Q: The target is a DUF6933 domain-containing protein from Vibrio.

Target sequence: MLIFNCSKAASDFFSITRKGVKVSPVAAAPCNLLSDDIKHIKNDDGNTPAELNEWLIHVVRVQCKPIVFAIEQNTRYIMTFVDLKKGDVQLFITDFIERLANMIQYSGEDLMVMNNRTFEPMISKFLEANNEYRFYDRSDKSMQSHINDVSWHFKHTAQSANCLPTAEQAMYFDRGINHMPKTYKGLTEILWPEEAMLYHWLKNYCGHSDAQISEIKKCR

Starting minibinder: MLEELREFMRRKGGMTDEQIEFMADVFRRIVESGLVDNDDEAERVFGEKFEEFLERFGIKDPERIMRLLQVSHMVLFSTLFYDLLMRQ

Predicted starting complex, target first:
């Protein structure tokens, strides 16, 4: 299951007004701590989700255009969306999955650990485990601080250049941000968002062992 | 744009004006040398200059080093992204 934890700006972005009534996919969070979500969140059929993939969503405006940022809770992996429409949840879900799949495929091919034959089964497993979505009005101070810094850099750079970045330029930005080492309070080792996300996919959707992941790390 | 990036280095990096000017000069040289067309070479030059920075300012605390690396790397990348946008 994909969980989208929305900042106030992101909650407002996914909301529309129809006949004087606010229509929104964003609900009150089921609990305060993300680690407790597995106890409270159920699939539509009432079963426990196979997994929860937590993302923080934030929105800023660049020259009156909404720019949507998504950051993954564990890896700090970032994706930036420049062509979304206010209130269009289905467009967001479609573009989110396509962007994530394309970026994982790029990273896997770049590290020579994926090809089309290995990628297709892996995306199928991802989609099977993440066929439902939830939007919550919930923030994490550490994650919000990081996504604020990233969105600040995107916004101020685009404004200084007097430019509306294209989707390709947003992907260039994302790849650069995800290639940087990260540290934060409570982390015992350096975090590499691009690699961390790729290893998560190889382990969870491609059947890689911890030993196989360790071997891939030696080749970088 | 450079003034805003200096303020980011001061606020988020806790960098002194002398430290900020050192890194600003590194970023300027990377752009002026045309290394922006080769991200791998720009990253390599940045890594070398960052080591020089740590030695010159006597910075040895691992948490401080990682914070400075993250802030400086973000500013480098923002500088490269700006140059990419301006070439359109």
């Amino acid at each position: 299951m994909l969980i989208f934890n929305c900042s106030k700006a992101a909650s407002d972005f996914f909301s529309i007004t129809r006949k004087g009534v606010k229509v929104s996919p964003v609900a009150a969070a089921p609990c305060n701590l993300l680690s407790d979500d597995i106890k409270h969140i159920k699939n539509d059929d009432g079963n426990t989700p196979a997994e929860l993939n937590e993302w923080l969503i934030h929105v800023v405006r660049v020259q009156c255009k909404p720019i949507v940022f998504a950051i993954e809770q564990n890896t700090r992996y970032i994706m930036t969306f420049v062509d979304l429409k206010k209130g269009d949840v289905q467009l967001f879900i479609t573009d989110f999955i396509e962007r994530l799949a394309n970026m994982i495929q790029y990273s896997g091919e770049d590290l020579m650990v994926m090809n089309n034959r290995t990628f297709e089964p892996m995306i199928s497993k991802f989609l099977e485990a993440n066929n439902e979505y939830r939007f919550y009005d919930r923030s994490d101070k550490s994650m919000q601080s990081h996504i604020n810094d990233v969105s600040w850099h995107f916004k101020h750079t685009a404004q200084s250049a007097n430019c509306l970045p294209t989707a390709e330029q947003a992907m260039y930005f994302d790849r650069g941000i995800n290639h940087m080492p990260k540290t934060y309070k409570g982390l015992t080792e350096i975090l590499w968002p691009e690699e961390a996300m790729l290893y998560h996919w190889l382990k969870n959707y491609c059947g890689h062992s911890d030993a196989q992941i360790s071997e891939i790390k030696k080749c970088r | 744009m450079l003034e805003e990036l200096r303020e980011f280095m001061r606020r988020k990096g806790g960098m002194t004006d002398e430290q900020i000017e050192f890194m600003a000069d590194v970023f300027r040289r990377i752009v002026e040398s045309g290394l922006v067309d080769n991200d791998d070479e720009a990253e390599r030059v940045f890594g070398e200059k960052f080591e020089e920075f740590l030695e010159r300012f006597g910075i040895k605390d691992p948490e401080r080093i990682m914070r400075l690396l993250q802030v400086s790397h973000m500013v480098l990348f923002s500088t490269l992204f700006y140059d990419l946008l301006m070439r359109q």

A: All structures here are computer models, and the effects on binding are predicted from them rather than measured.

Q: The first design combines the binder swaps S78H and F81L. What do the old residues do?

A: Both sit in helix 4. S78 hydrogen-bonds to target H153, and F81 lies against target F154, T157, P165, Q169, Y172 and F173. The pair is strongly disfavored by the calculation, and no reliable bound arrangement emerges. Histidine may crowd the serine's site, but the effects of the two swaps can't be separated.

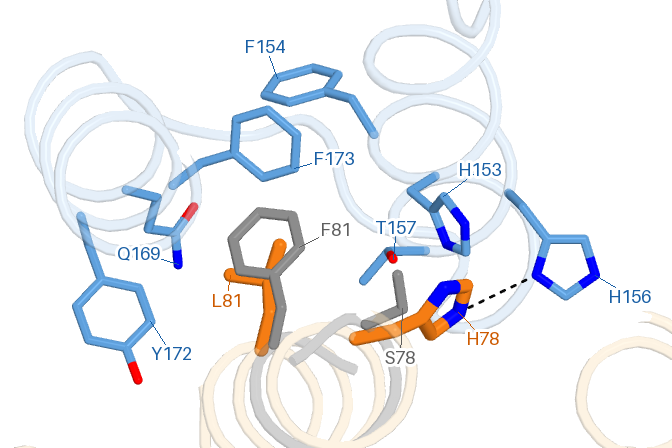
S78H and F81L near target H153, F154, T157 and F173, with old side chains gray, new ones orange and target residues blue. These views use one predicted model apiece and draw its polar contacts as dashes; the text counts only contacts that most of the models share.

Q: What about E4T, in helix 1 of the binder?

A: E4 rests against target W152. The calculation has no real preference, so the starting design remains the running best. T4 touches target W152 and H156, while binder Q70 loses a hydrogen bond to target T183. The glutamate's charge seems dispensable.

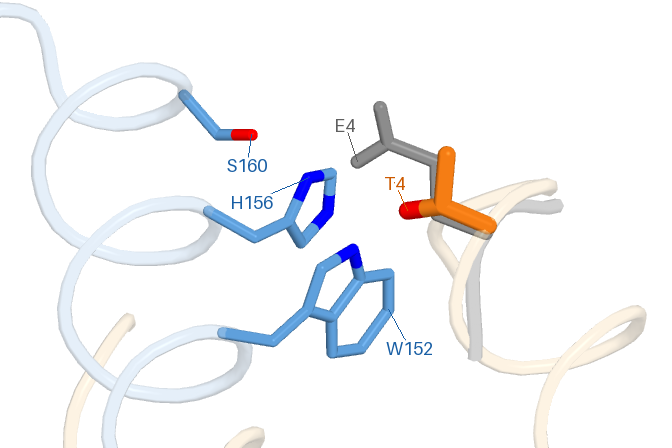
E4T beside target W152, H156 and S160.

Q: How does L85N fare?

A: L85, near the end of helix 4, meets target T157, A161, C163, P165 and Q169. The calculation heavily disfavors the swap. The binder can't be placed with confidence, probably because a polar amide is a poor match for this largely nonpolar patch.

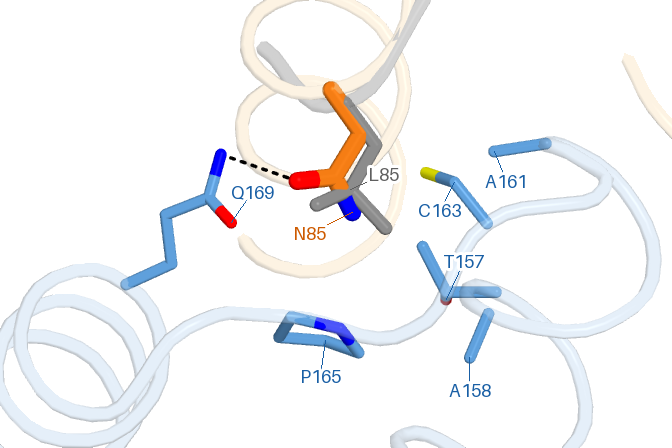
L85N among target T157, A161, C163, P165 and Q169.

Q: And F8Y, back in helix 1?

A: F8 leans on target W152 and H153. This swap is strongly favored and becomes the running best. Y8 keeps those contacts and adds hydrogen bonds to target D149 and H153, although binder K12 loses its salt bridge to D149. The likely benefit is a hydroxyl that pairs with polar neighbors while the ring goes on filling the same space.

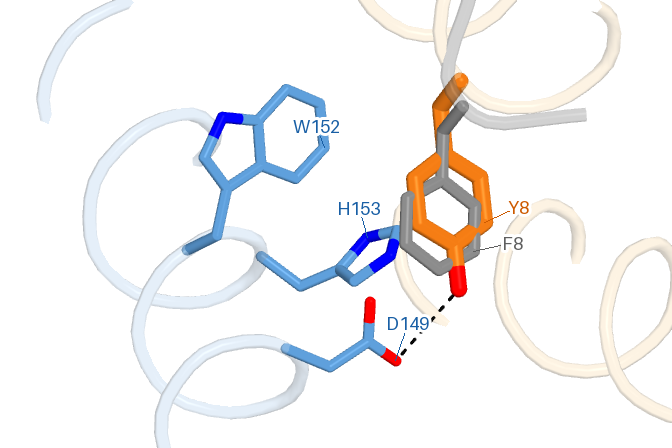
F8Y with target D149, W152 and H153.

Q: With Y8 carried forward, what does Y82Q do?

A: Y82, in helix 4, covers target T157, S160 and A161. Glutamine is disfavored by the calculation. It reaches only T157. Binder M1 also loses touch with target T157 and S160, and binder Y8 loses its hydrogen bond to target H153. Thinner coverage of the target helix may explain the result.

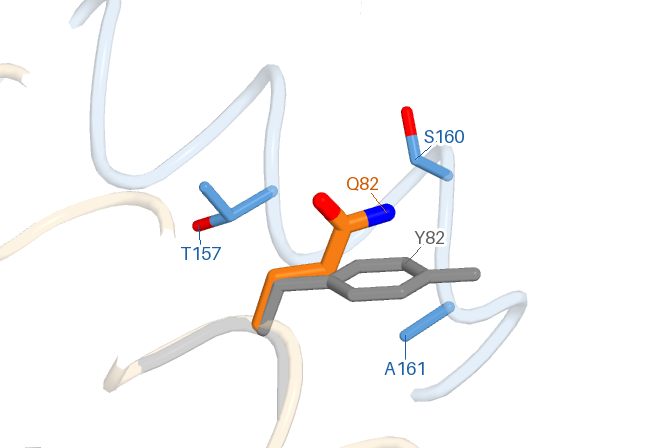
Y82Q facing target T157, S160 and A161.

Q: What about Y82S at the same position?

A: It replaces the same tyrosine over target T157, S160 and A161, and it too is disfavored. S82 only grazes T157, so serine is presumably too short to span the patch.

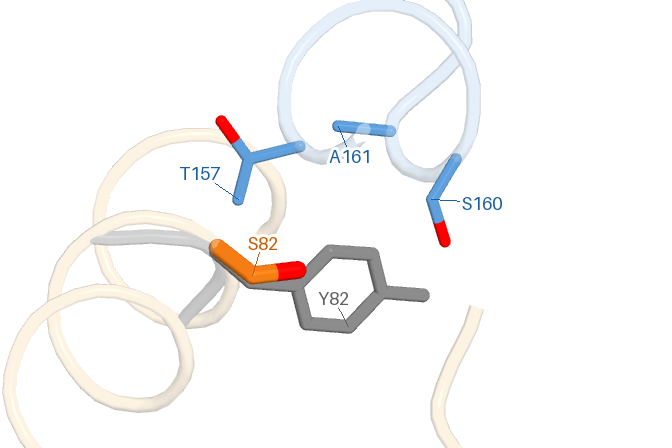
Y82S alongside target T157, S160 and A161.

Q: The next design carries F77I. Where does that sit?

A: In helix 4, where F77 contacts target Y172, F173, G176, I177 and M180. The calculation favors the swap, which joins Y8 in the running best. I77 keeps all those partners except Y172, which also parts from binder F81. Target Y172 now lies against binder V36 and makes a backbone hydrogen bond with it, while binder D39 gains a salt bridge to target R175. A smaller hydrophobic side chain may let these neighbors settle together.

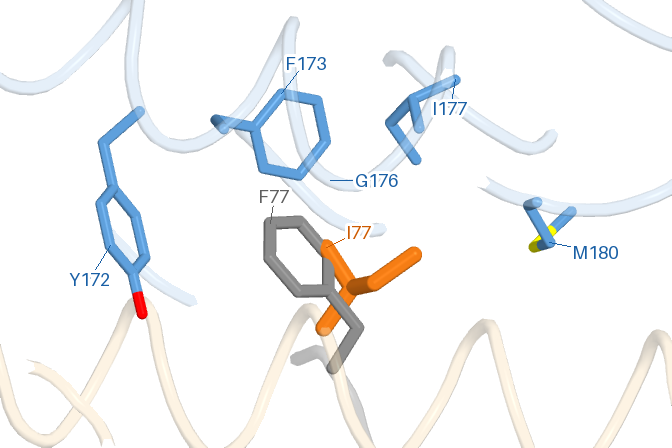
F77I among target Y172, F173, G176, I177 and M180.

Q: On that background, how does Y82K compare?

A: Y82 still spans target T157, S160 and A161. Lysine is neither favored nor disfavored, so tyrosine stays. K82 lies along T157 and S160 and hydrogen-bonds to S160, with some contacts gained and others lost elsewhere. Its long chain may stand in for the ring by reaching S160, which glutamine and serine miss.

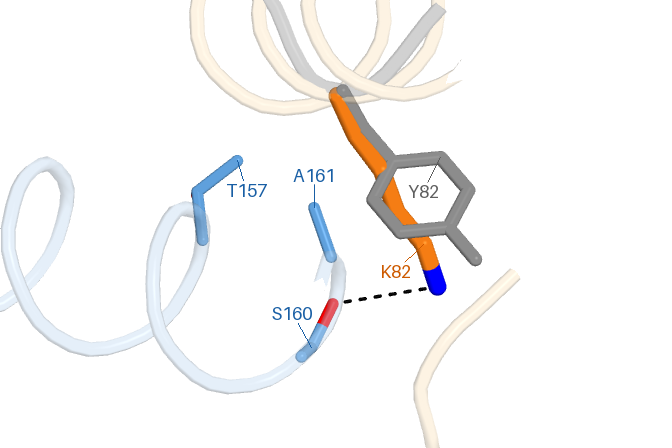
Y82K next to target T157, S160 and A161.

Q: What happens with L85E?

A: In the running best, L85 nestles among target T157, A158, A161, C163, P165 and Q169. Glutamate is sharply disfavored, and the model finds no convincing complex. Burying a charge in this patch would probably be costly.

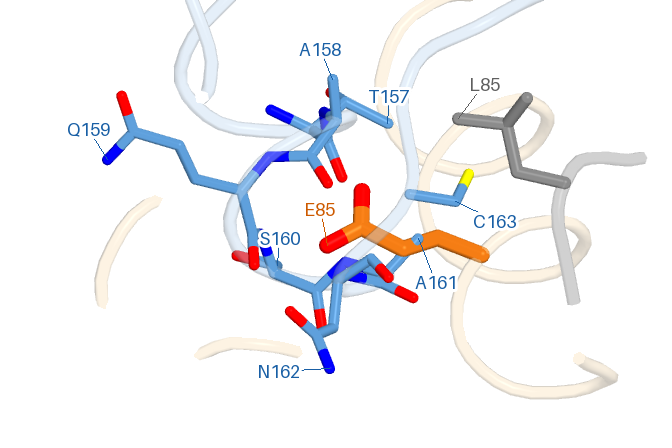
L85E laid onto the earlier design's pose, near target T157, A158, A161 and C163.

Q: And F81K?

A: F81 now touches target F154, T157, P165, Q169 and F173. The calculation disfavors lysine by a wide margin, leaving the binder's placement uncertain. The likely problem is a charged amine shedding its water to sit among mostly nonpolar groups.

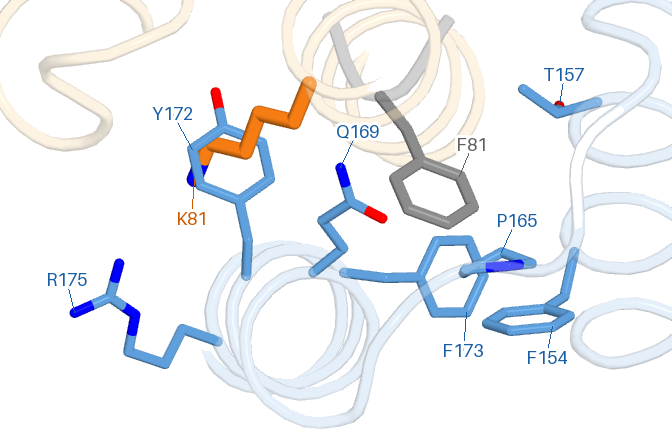
F81K superimposed on the earlier design's pose, with target F154, T157, P165, Q169 and F173.

Q: What comes of pairing E4N with S78Y?

A: At this stage binder E4 only brushes target W152 and H156, while binder S78 retains its hydrogen bond to target H153. The design is strongly disfavored. The binder docks differently, with Y78 against target L127 and N4 lacking any consistent partner. Tyrosine may be too bulky for the original site, though neither swap is examined alone.

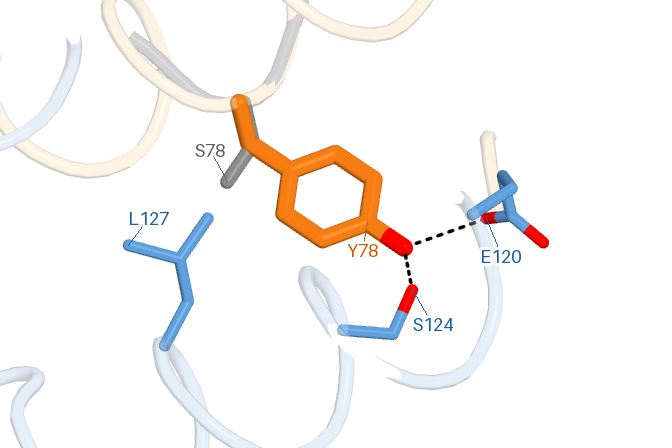
S78Y near target E120, S124 and L127, with the old binder laid onto the new pose.

Q: How about E4R together with S78A?

A: These replace the same light contact with target W152 and H156 and the same hydrogen bond to target H153. Again the calculation strongly disfavors the pair. The binder shifts, leaving R4 just skimming target E128 and A78 skimming target L127. Bulk can't be the trouble with alanine, so the serine's hydrogen bond may matter. Every swap at binder position 78 comes with another, however, so that remains an inference.

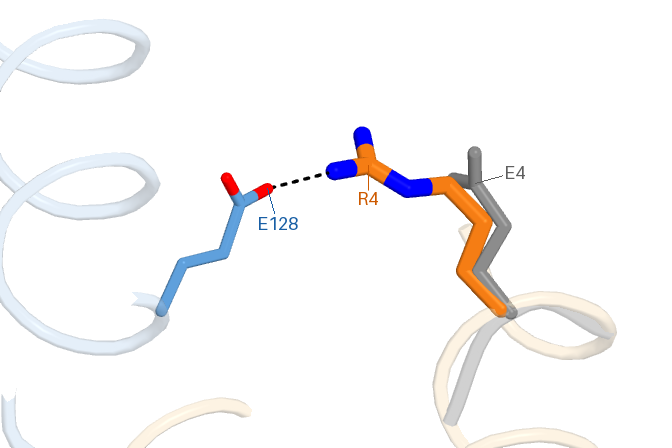
E4R near target E128, with the old binder overlaid on the new pose.

Q: What does the calculation make of L85F?

A: Leucine occupies the patch formed by target T157, A158, A161, C163, P165 and Q169. Phenylalanine is heavily disfavored. It touches the same residues, so the local contacts don't explain the result. Elsewhere, amid some gains, binder V36 lets go of target Y172 and binder D39 loses its salt bridge to target R175. The larger ring may alter how the binder sits.

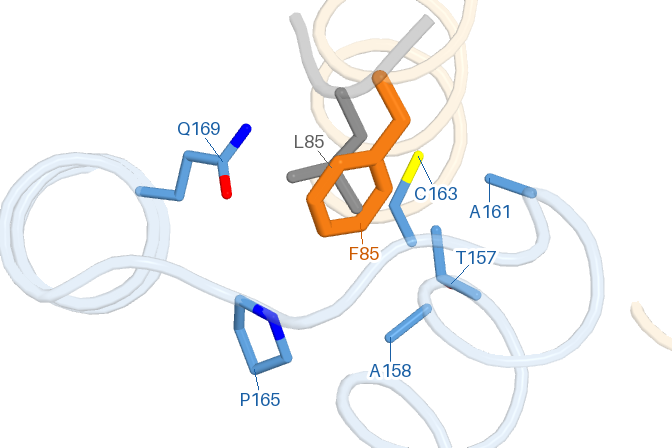
L85F amid target T157, A158, A161, C163, P165 and Q169.

Q: What about E4F combined with E43Y?

A: Binder E4 lightly touches target W152 and H156, and binder E43, in helix 3, rests on target H179. This design is favored by the calculation, and both swaps enter the running best. F4 sits against target W152, H156 and T157. Y43 stays on H179, which binder H73 now contacts as well. Aromatic rings plausibly suit these tryptophan and histidine surfaces, but neither swap can be credited alone.

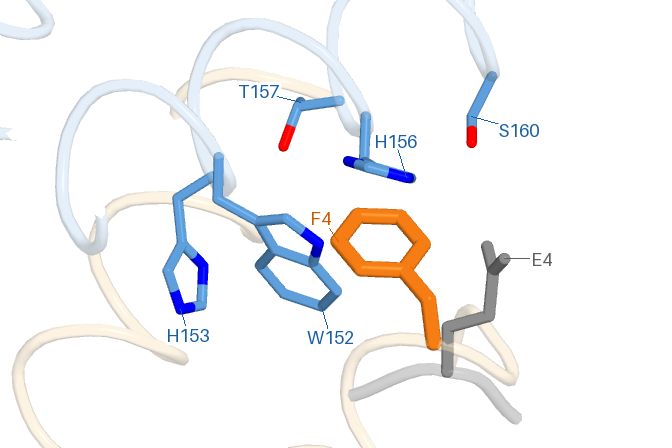
E4F beside target W152, H153, H156, T157 and S160.

Q: And F81V?

A: F81 still meets target F154, T157, P165, Q169 and F173. The calculation rates valine about level, so phenylalanine stays. V81 touches target T157, Y172 and F173. Some packing is lost elsewhere, while binder Q70, H73 and S78 gain hydrogen bonds to the target that may compensate. A smaller nonpolar side chain appears tolerable here.

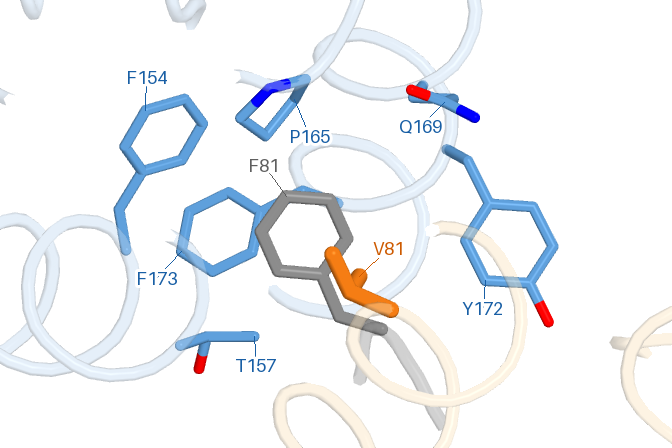
F81V with target F154, T157, P165, Q169, Y172 and F173.

Q: Which design comes out best overall?

A: The one carrying E4F, F8Y, E43Y and F77I, which the calculation strongly favors over the start and models with a confident interface.

Its sequence: MLEFLREYMRRKGGMTDEQIEFMADVFRRIVESGLVDNDDEAYRVFGEKFEEFLERFGIKDPERIMRLLQVSHMVLISTLFYDLLMRQ

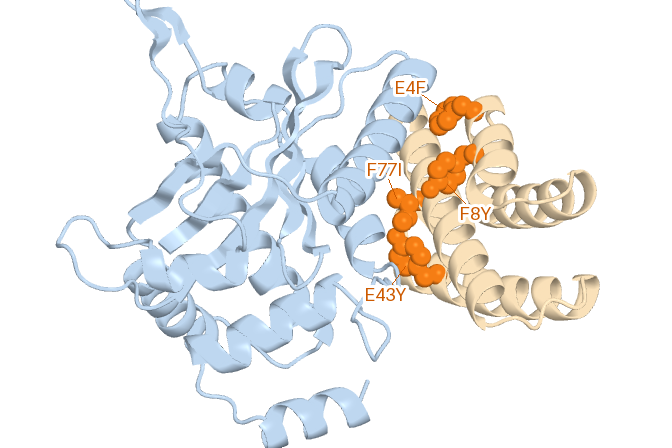
The whole final complex, with the target pale blue, the binder pale orange and side chains that differ from the start as orange spheres.

Q: So what does this target want from a binder?

A: The predictions favor a largely hydrophobic face on helix 4, with side chains sized to their sites. Binder position 85 looks strict, preferring leucine to asparagine, glutamate or phenylalanine. Position 77 does better with isoleucine than phenylalanine, and position 81 accepts phenylalanine or valine. Position 82 suits a side chain that reaches target S160, such as tyrosine or lysine. Serine at 78, hydrogen-bonded to target H153, seems worth keeping, though the evidence comes only from paired swaps.

Beyond that helix, the predictions strongly favor tyrosine at binder position 8, with its ring against target W152 and H153 and a hydrogen bond to target D149. Aromatic residues at binder positions 4 and 43 are favored as a pair. The predictions argue against lysine at 81, short polar side chains at 82, and polarity or extra bulk at 85.